The target was a YbjN domain-containing protein from Spirochaetota.

Target sequence: MILKISKKMGLLLFTGAVLLMPLLNASAEGIEPVPNALEKIYMTMLQEEGYIPKLLEEHEGILFKYEGGSYIIRVSENDPETFFVLYPAFWPIESEVERVKVYSKLDYVNYNVSVAKFFISKDSVSGSVELYIANPNNIKPVFNRIMKSIQKGTAMFINAMKE

Starting nanobody, numbered sequentially along the chain: QVQLVESGGGSVQPGESLRLSCQASGRFSILDEMAWYRQAPGKQRELVARIFIGDNKIYGDSAWGRFTISRDNTRNTVYLQMTSLNVEDTAVYYCNGQPVLLMRDSSNDPYWGRGTQVTVSS

Predicted starting complex, target first:
């Protein structure tokens, strides 16, 4: 009967599949951090919006790319109603003369851009959005507007520095 | 409590290349801004290169066009590729890390390696 012979011949036919499954993945296992509930909400939102998020170790945040830049969502399980995304260090400051100019241009940008804020952190300019949102699951409908606000302010700052 | 260990220093002739490595261990975070500084005898310590998360980079005047900073976050290692070395590049090279205040609750003090000597002489 074909079925019983096929079981033994099927095992021989599946020998290649067994060879394809050995420990090829064992060396990579166990290095992925496990998301907490809040991290899962933001990771899922990013994935649904078409991003490729990376969860950082020790709950340090979620890294993702947008329009050629790297961004980080901070996740604070003790403060789940605060949403925070950072665009770090996009403009290096190389002198005290430049720092003075940056201050005046940041005032101009912060006055003219809604939602996002721009600031000096040590020797560079960064942008961020910090919002209260009562239910973290509701960040998705406004997320693209948040990212556009950071991009608008970034472009405005860069243009202002050309003067 | 982050420990930084530099390696790859040594003595070379003008025009040669070296690659410095900085291995981070302990409570290292890939969010931290990493840098190479150097100090020649009798001079102030100066920035050579800094790399930010997302691989944005800045270079000090002495390094521009000749040195490249990079990192491998899977190995927690920062590199400085130095080419076209000259006698004025002789210095102790230090690895440095700077935590990002807005993303961490712990101490934000910069941390340093012990340095590695680079000597360029004919």
């Amino acid at each position: 009967m074909i079925l019983k012979i096929s079981k033994k011949m099927g095992l021989l036919l599946f020998t290649g599949a067994v060879l394809l499954m050995p420990l090829l993945n064992a060396s990579a296992e166990g290095i992925e951090p496990v998301p907490n509930a809040l991290e899962k909400i933001y990771m899922t939102m990013l994935q649904e919006e078409g991003y490729i998020p990376k969860l950082l170790e020790e709950h340090e945040g979620i890294l993702f790319k947008y329009e050629g830049g790297s961004y980080i969502i901070r996740v604070s399980e003790n403060d789940p109603e605060t949403f925070f995304v950072l665009y770090p260090a996009f403009w290096p400051i190389e002198s005290e003369v430049e720092r003075v100019k940056v201050y005046s241009k940041l005032d101009y940008v912060n006055y003219n851009v809604s939602v996002a804020k721009f600031f000096i952190s040590k020797d560079s300019v960064s942008g961020s959005v910090e919002l209260y949102i009562a239910n973290p699951n509701n960040i998705k409908p406004v997320f693209n507007r948040i990212m556009k606000s950071i991009q608008k302010g970034t472009a405005m700052f860069i243009n202002a520095m050309k003067e | 409590q982050v420990q930084l260990v530099e390696s790859g220093g040594g003595s070379v002739q003008p025009g040669e290349s070296l690659r410095l490595s900085c291995q981070a261990s302990g409570r290292f975070s890939i969010l931290d801004e990493m840098a190479w500084y150097r100090q020649a005898p009798g001079k102030q310590r100066e920035l050579v290169a800094r790399i930010f998360i997302g691989d944005n980079k800045i270079y000090g005047d002495s390094a521009w066009g000749r040195f490249t900073i990079s990192r491998d976050n899977t190995r927690n290692t920062v590199y400085l590729q130095m080419t076209s070395l000259n006698v004025e590049d002789t210095a102790v090279y230090y690895c440095n890390g700077q935590p990002v205040l807005l993303m961490r609750d712990s101490s934000n003090d910069p941390y340093w390696g012990r340095g590695t000597q680079v000597t360029v002489s004919s």

All structures were computed, and the effect of each substitution was inferred from the modelled interface rather than measured.

## Variant 1

F52H+Q98R+V100N was predicted to bind far more weakly than the starting design. Phe52 in CDR2 had packed against the target's Ala89 and Ser124, while in CDR3 Gln98 had rested on target Lys122 and Val100 had grazed Leu86. The variant had no reliable pose. Making two hydrophobic side chains polar may have cost packing, but the three effects could not be separated.

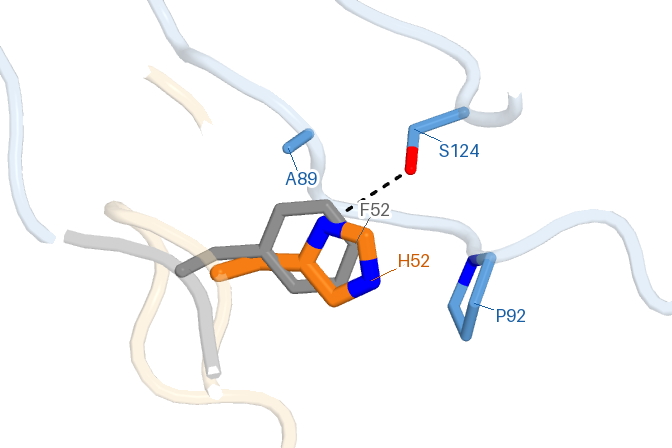
F52H beside target Ala89, Pro92 and Ser124, with the old side chain gray, the new one orange and target residues blue. In every panel, a dashed line is a polar contact in that particular model; the text goes by what most predictions agree on, which may be fewer bonds.

## Variant 2

Q98V+L102W+M103L, all in CDR3, was predicted to impair binding severely. Leu102 had made a backbone hydrogen bond to the target's Arg74 and packed on Phe119, and Met103 had lain against target Ile72, Arg74 and Leu86. No dependable pose emerged. All three new residues were hydrophobic, which suggested that shape mattered as well as nonpolar character.

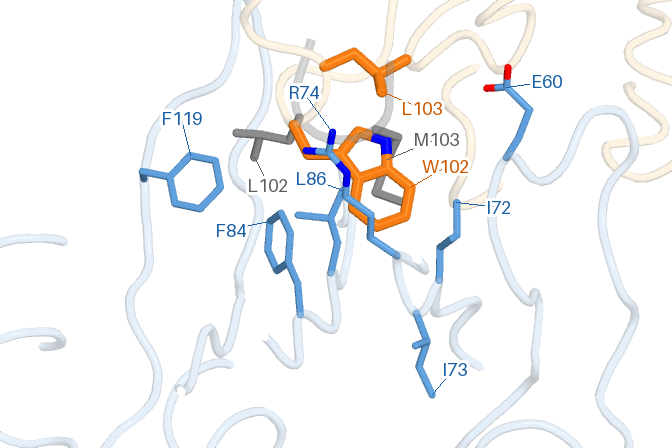
L102W and M103L near target Ile72, Arg74, Leu86 and Phe119.

## Variant 3

For L31M+V100Y+R104G, the prediction was much worse binding. Leu31 in CDR1 had packed on the target's Leu56 and Ile72, whereas Val100 and Arg104 had only brushed target Leu86 and Glu60, respectively. The variant could not be placed with confidence, and no single substitution could yet be blamed.

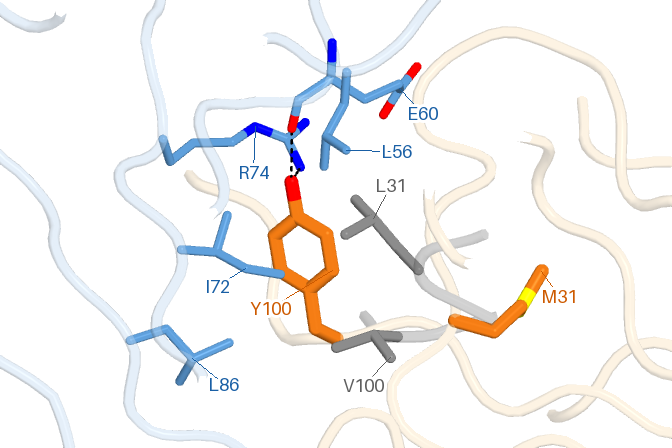
V100Y and L31M near target Leu56, Glu60, Ile72 and Leu86.

## Variant 4

R50G+L102I was predicted to bind much more weakly. Arg50 in CDR2 had made only marginal contact with the target's Asp123. The pose became uncertain, perhaps because glycine loosened CDR2 or because the β-branched isoleucine disturbed the backbone hydrogen bond from position 102 to target Arg74.

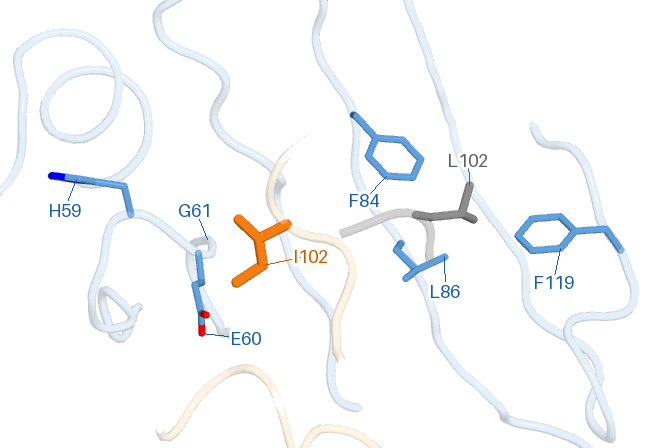
L102I, laid onto the earlier design's pose, near target Phe84, Leu86 and Phe119.

## Variant 5

S106D was predicted to bind worse. Ser106 in CDR3 had no persistent contact with the target, and the variant had no trustworthy pose, so the contacts did not explain the decline.

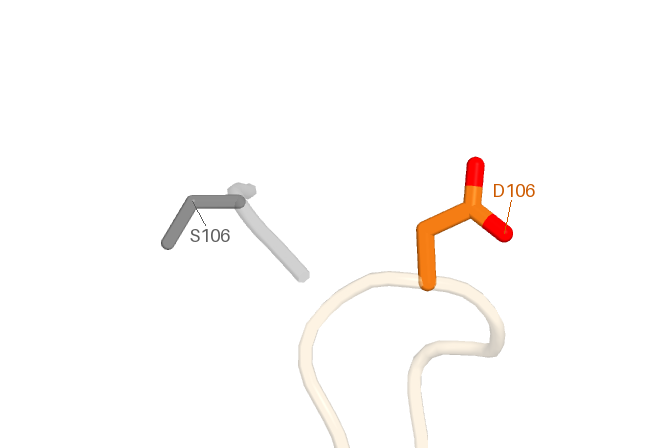
S106D, laid onto the earlier design's pose, with no target residue close enough to be drawn.

## Variant 6

On its own, L31M was predicted to impair binding greatly. The branched leucine had fitted against the target's Leu56 and Ile72, and with the unbranched, more flexible methionine no convincing pose was found. This hydrophobic patch appeared sensitive to shape, and L31M could have sufficed to account for variant 3.

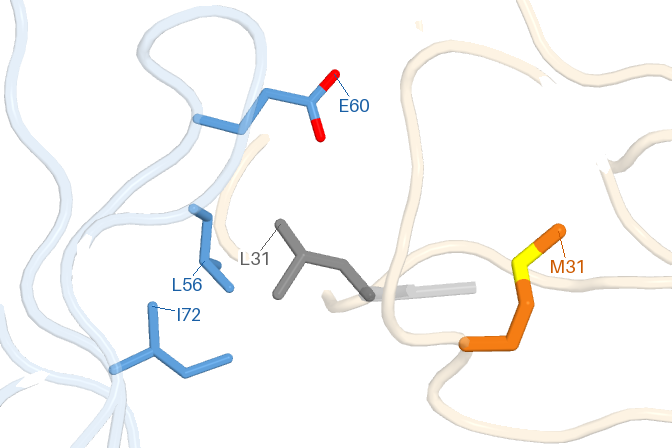
L31M beside target Leu56, Glu60 and Ile72.

## Variant 7

Q98R alone was predicted to bind far worse. It replaced a neutral side chain lying against the target's Lys122 with a positive one, and the pose was no longer well defined. Charge repulsion was a plausible cause in this background.

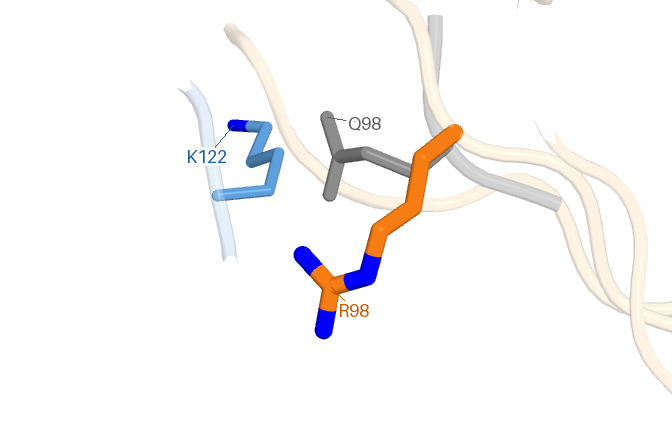
Q98R beside target Lys122.

## Variant 8

Much weaker binding was predicted for I58K. Ile58 in CDR2 had packed on the nonpolar ring of the target's Pro92, a surface that a flexible, charged lysine would probably cover less well. The variant lacked a reliable pose, and the starting design remained the incumbent.

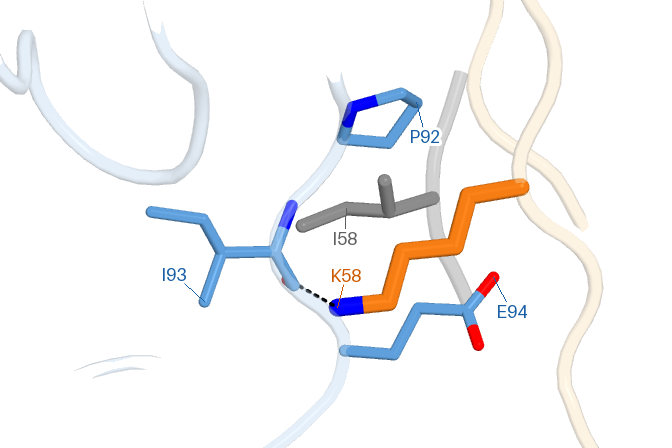
I58K beside target Pro92, Ile93 and Glu94.

## Variant 9

G54N+Q98R+M103W was predicted to bind more tightly and became the incumbent. Gly54 in CDR2 had scarcely reached the target's Ser70, whereas Asn54 packed on it and hydrogen-bonded to the backbone of both Ser70 and Pro88. Trp103 lay against target Arg74 and Ser76, giving up methionine's contacts with Ile72 and Leu86. The pose shifted, and the binder's Phe52 gained packing on Pro92.

Arg98 still sat close to the like-charged target Lys122 but formed a salt bridge with Asp123. Since Q98R alone had been unfavorable, its partners presumably offset that cost or repositioned it, although neither was tested alone.

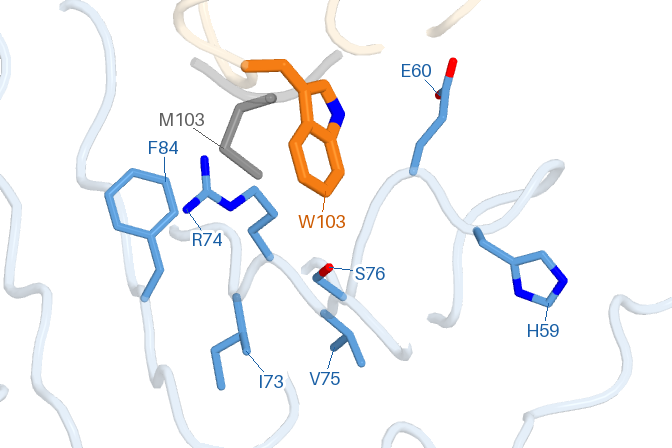
M103W near target Arg74, Val75, Ser76 and Phe84.

## Variant 10

I53H was predicted to bind far more weakly than the new incumbent. Ile53 in CDR2 had packed on the target's Pro88, and the histidine variant yielded no credible pose. A flat, polar imidazole was probably a poor replacement for an aliphatic side chain against proline.

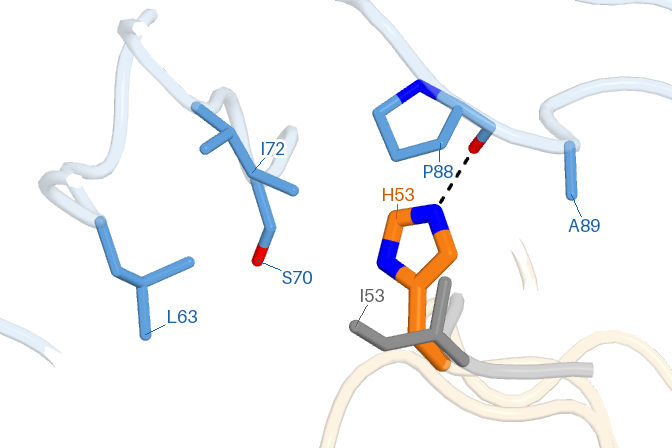
I53H near target Ile72, Pro88 and Ala89.

## Variant 11

F52Y was predicted to improve binding and was carried forward. Tyrosine preserved the ring's packing on the target's Ala89 and Pro92, but the pose shifted. The binder's Arg27 gained a salt bridge with target Glu60, Phe28 packed on the same glutamate, and Asn54 reached Phe90. Meanwhile, binder Ser29 lost its hydrogen bond to Glu60, and Leu31 left Leu56 and Ile72. The benefit may have come from this rearrangement, as the added hydroxyl had no evident partner.

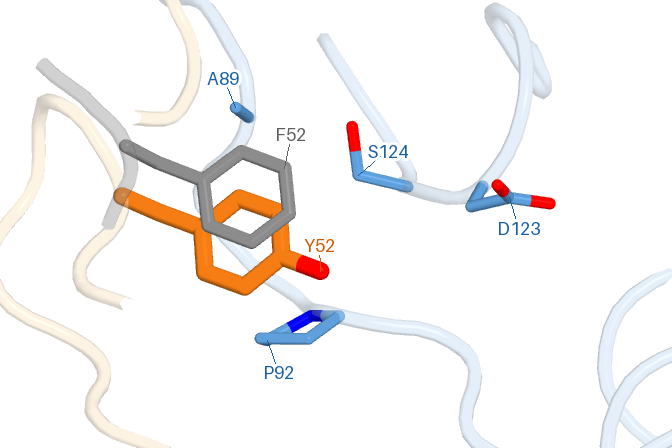
F52Y beside target Ala89, Pro92, Asp123 and Ser124.

## Variant 12

G26E was predicted to bind much worse than the incumbent. Gly26 in CDR1 had formed a backbone hydrogen bond with the target's Glu57, and the variant had no settled pose. Glutamate may have been repelled by that acidic loop, or may have disfavored a backbone conformation available to glycine.

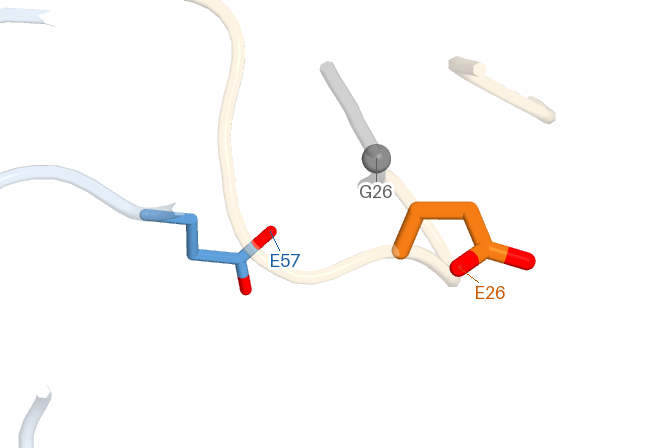
G26E, laid onto the earlier design's pose, beside target Glu57.

## Variant 13

A large impairment of binding was predicted for S29G. Ser29 in CDR1 had only skimmed the target's Glu57, and Gly29 likewise skimmed Leu56 and Glu60. Elsewhere, the binder's Ile30 gained packing on target Leu63, but Phe28 lost Glu60 and Asn54 lost Phe90. Serine may therefore have mattered by holding the loop in shape.

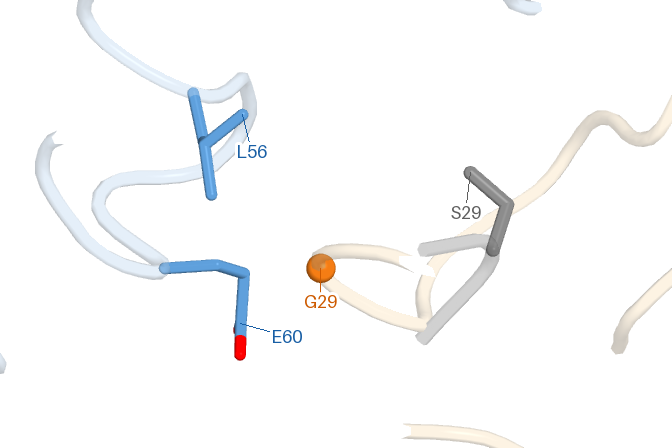
S29G near target Leu56 and Glu60, with the old binder laid onto the new pose.

## Variant 14

L101D was predicted to bind better and replaced the incumbent. Leucine and aspartate at this CDR3 position both made only glancing contact with the target's Leu86 and Ser121, so the contacts left the gain unexplained.

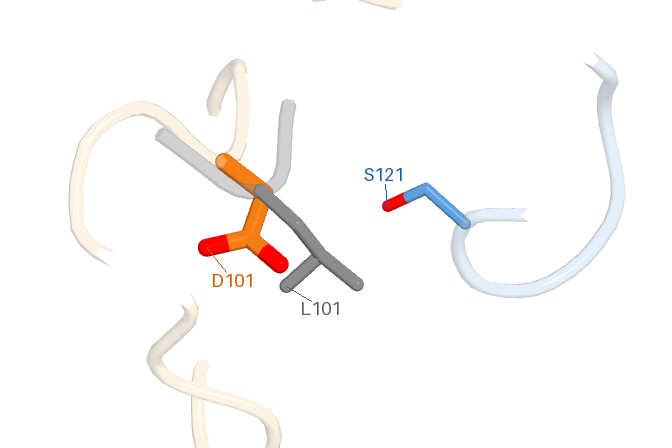
L101D beside target Ser121.

## Variant 15

With D32E+D55G, the design was predicted to bind more tightly, and both substitutions were kept. Asp32 in CDR1 had lightly touched the target's Ala89, and the longer glutamate also brushed Ser121, Lys122 and Ser124. Position 55 in CDR2 had no lasting contact before or after. A carboxylate near Lys122 or a more relaxed CDR2 turn might have helped, but neither effect was isolated.

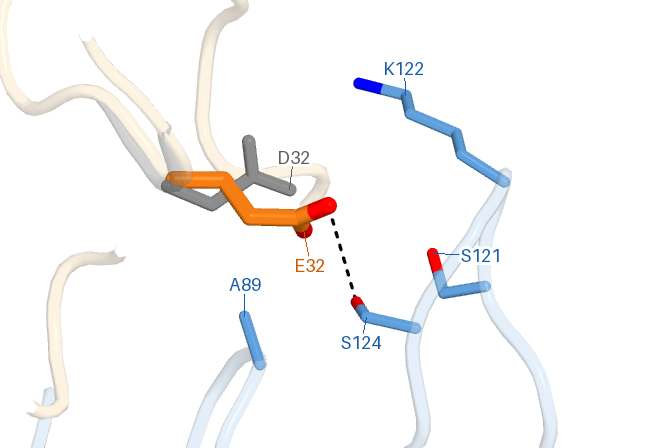
D32E near target Ala89, Ser121, Lys122 and Ser124.

## What the predictions favored

Variant 15 was the best design. It carried D32E+F52Y+G54N+D55G+Q98R+L101D+M103W and was predicted, with a confidently modelled interface, to bind far more tightly than the starting nanobody.

Final sequence: QVQLVESGGGSVQPGESLRLSCQASGRFSILEEMAWYRQAPGKQRELVARIYINGNKIYGDSAWGRFTISRDNTRNTVYLQMTSLNVEDTAVYYCNGRPVDLWRDSSNDPYWGRGTQVTVSS

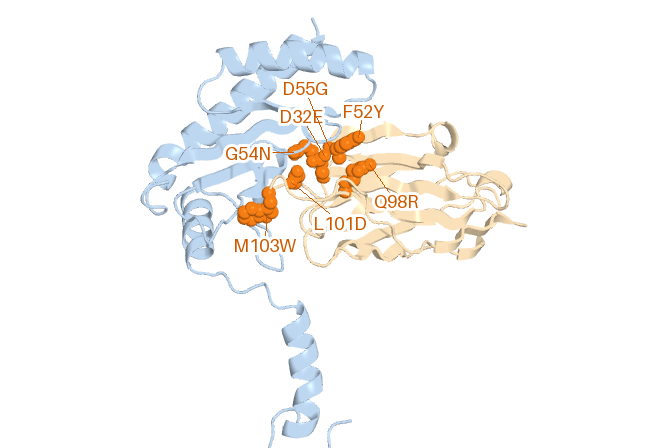
The final complex, with the target pale blue, the binder pale orange and side chains that differ from the start as orange spheres.

In CDR2, the predictions favored tyrosine at 52 against the target's Ala89 and Pro92, an aliphatic residue at 53 against Pro88, and asparagine at 54 to bond with exposed target backbone. In CDR1, they favored keeping Gly26 beside target Glu57 and retaining Ser29, with Arg27 and Phe28 meeting Glu60 and Ile30 covering Leu56 and Ile72.

In CDR3, the favored design placed hydrophobic Val100 and Leu102 over the target's Ile72, Leu86 and Pro88, and Trp103 against Arg74 and Ser76. Leu102 kept its backbone bond to Arg74, Arg104 paired with target Glu130, and aspartate was preferred to leucine at 101. These CDR3 contacts, like those of positions 27, 28 and 30, were never tested by single substitutions.

The predictions argued against histidine at 53, glutamate at 26, glycine at 29 and aspartate at 106. In the starting pose, they also disfavored methionine at 31, lysine at 58, and arginine at 98 without accompanying changes. Overall, they favored well-fitted hydrophobic side chains on the target's nonpolar patches, bordered by hydrogen bonds and complementary charges.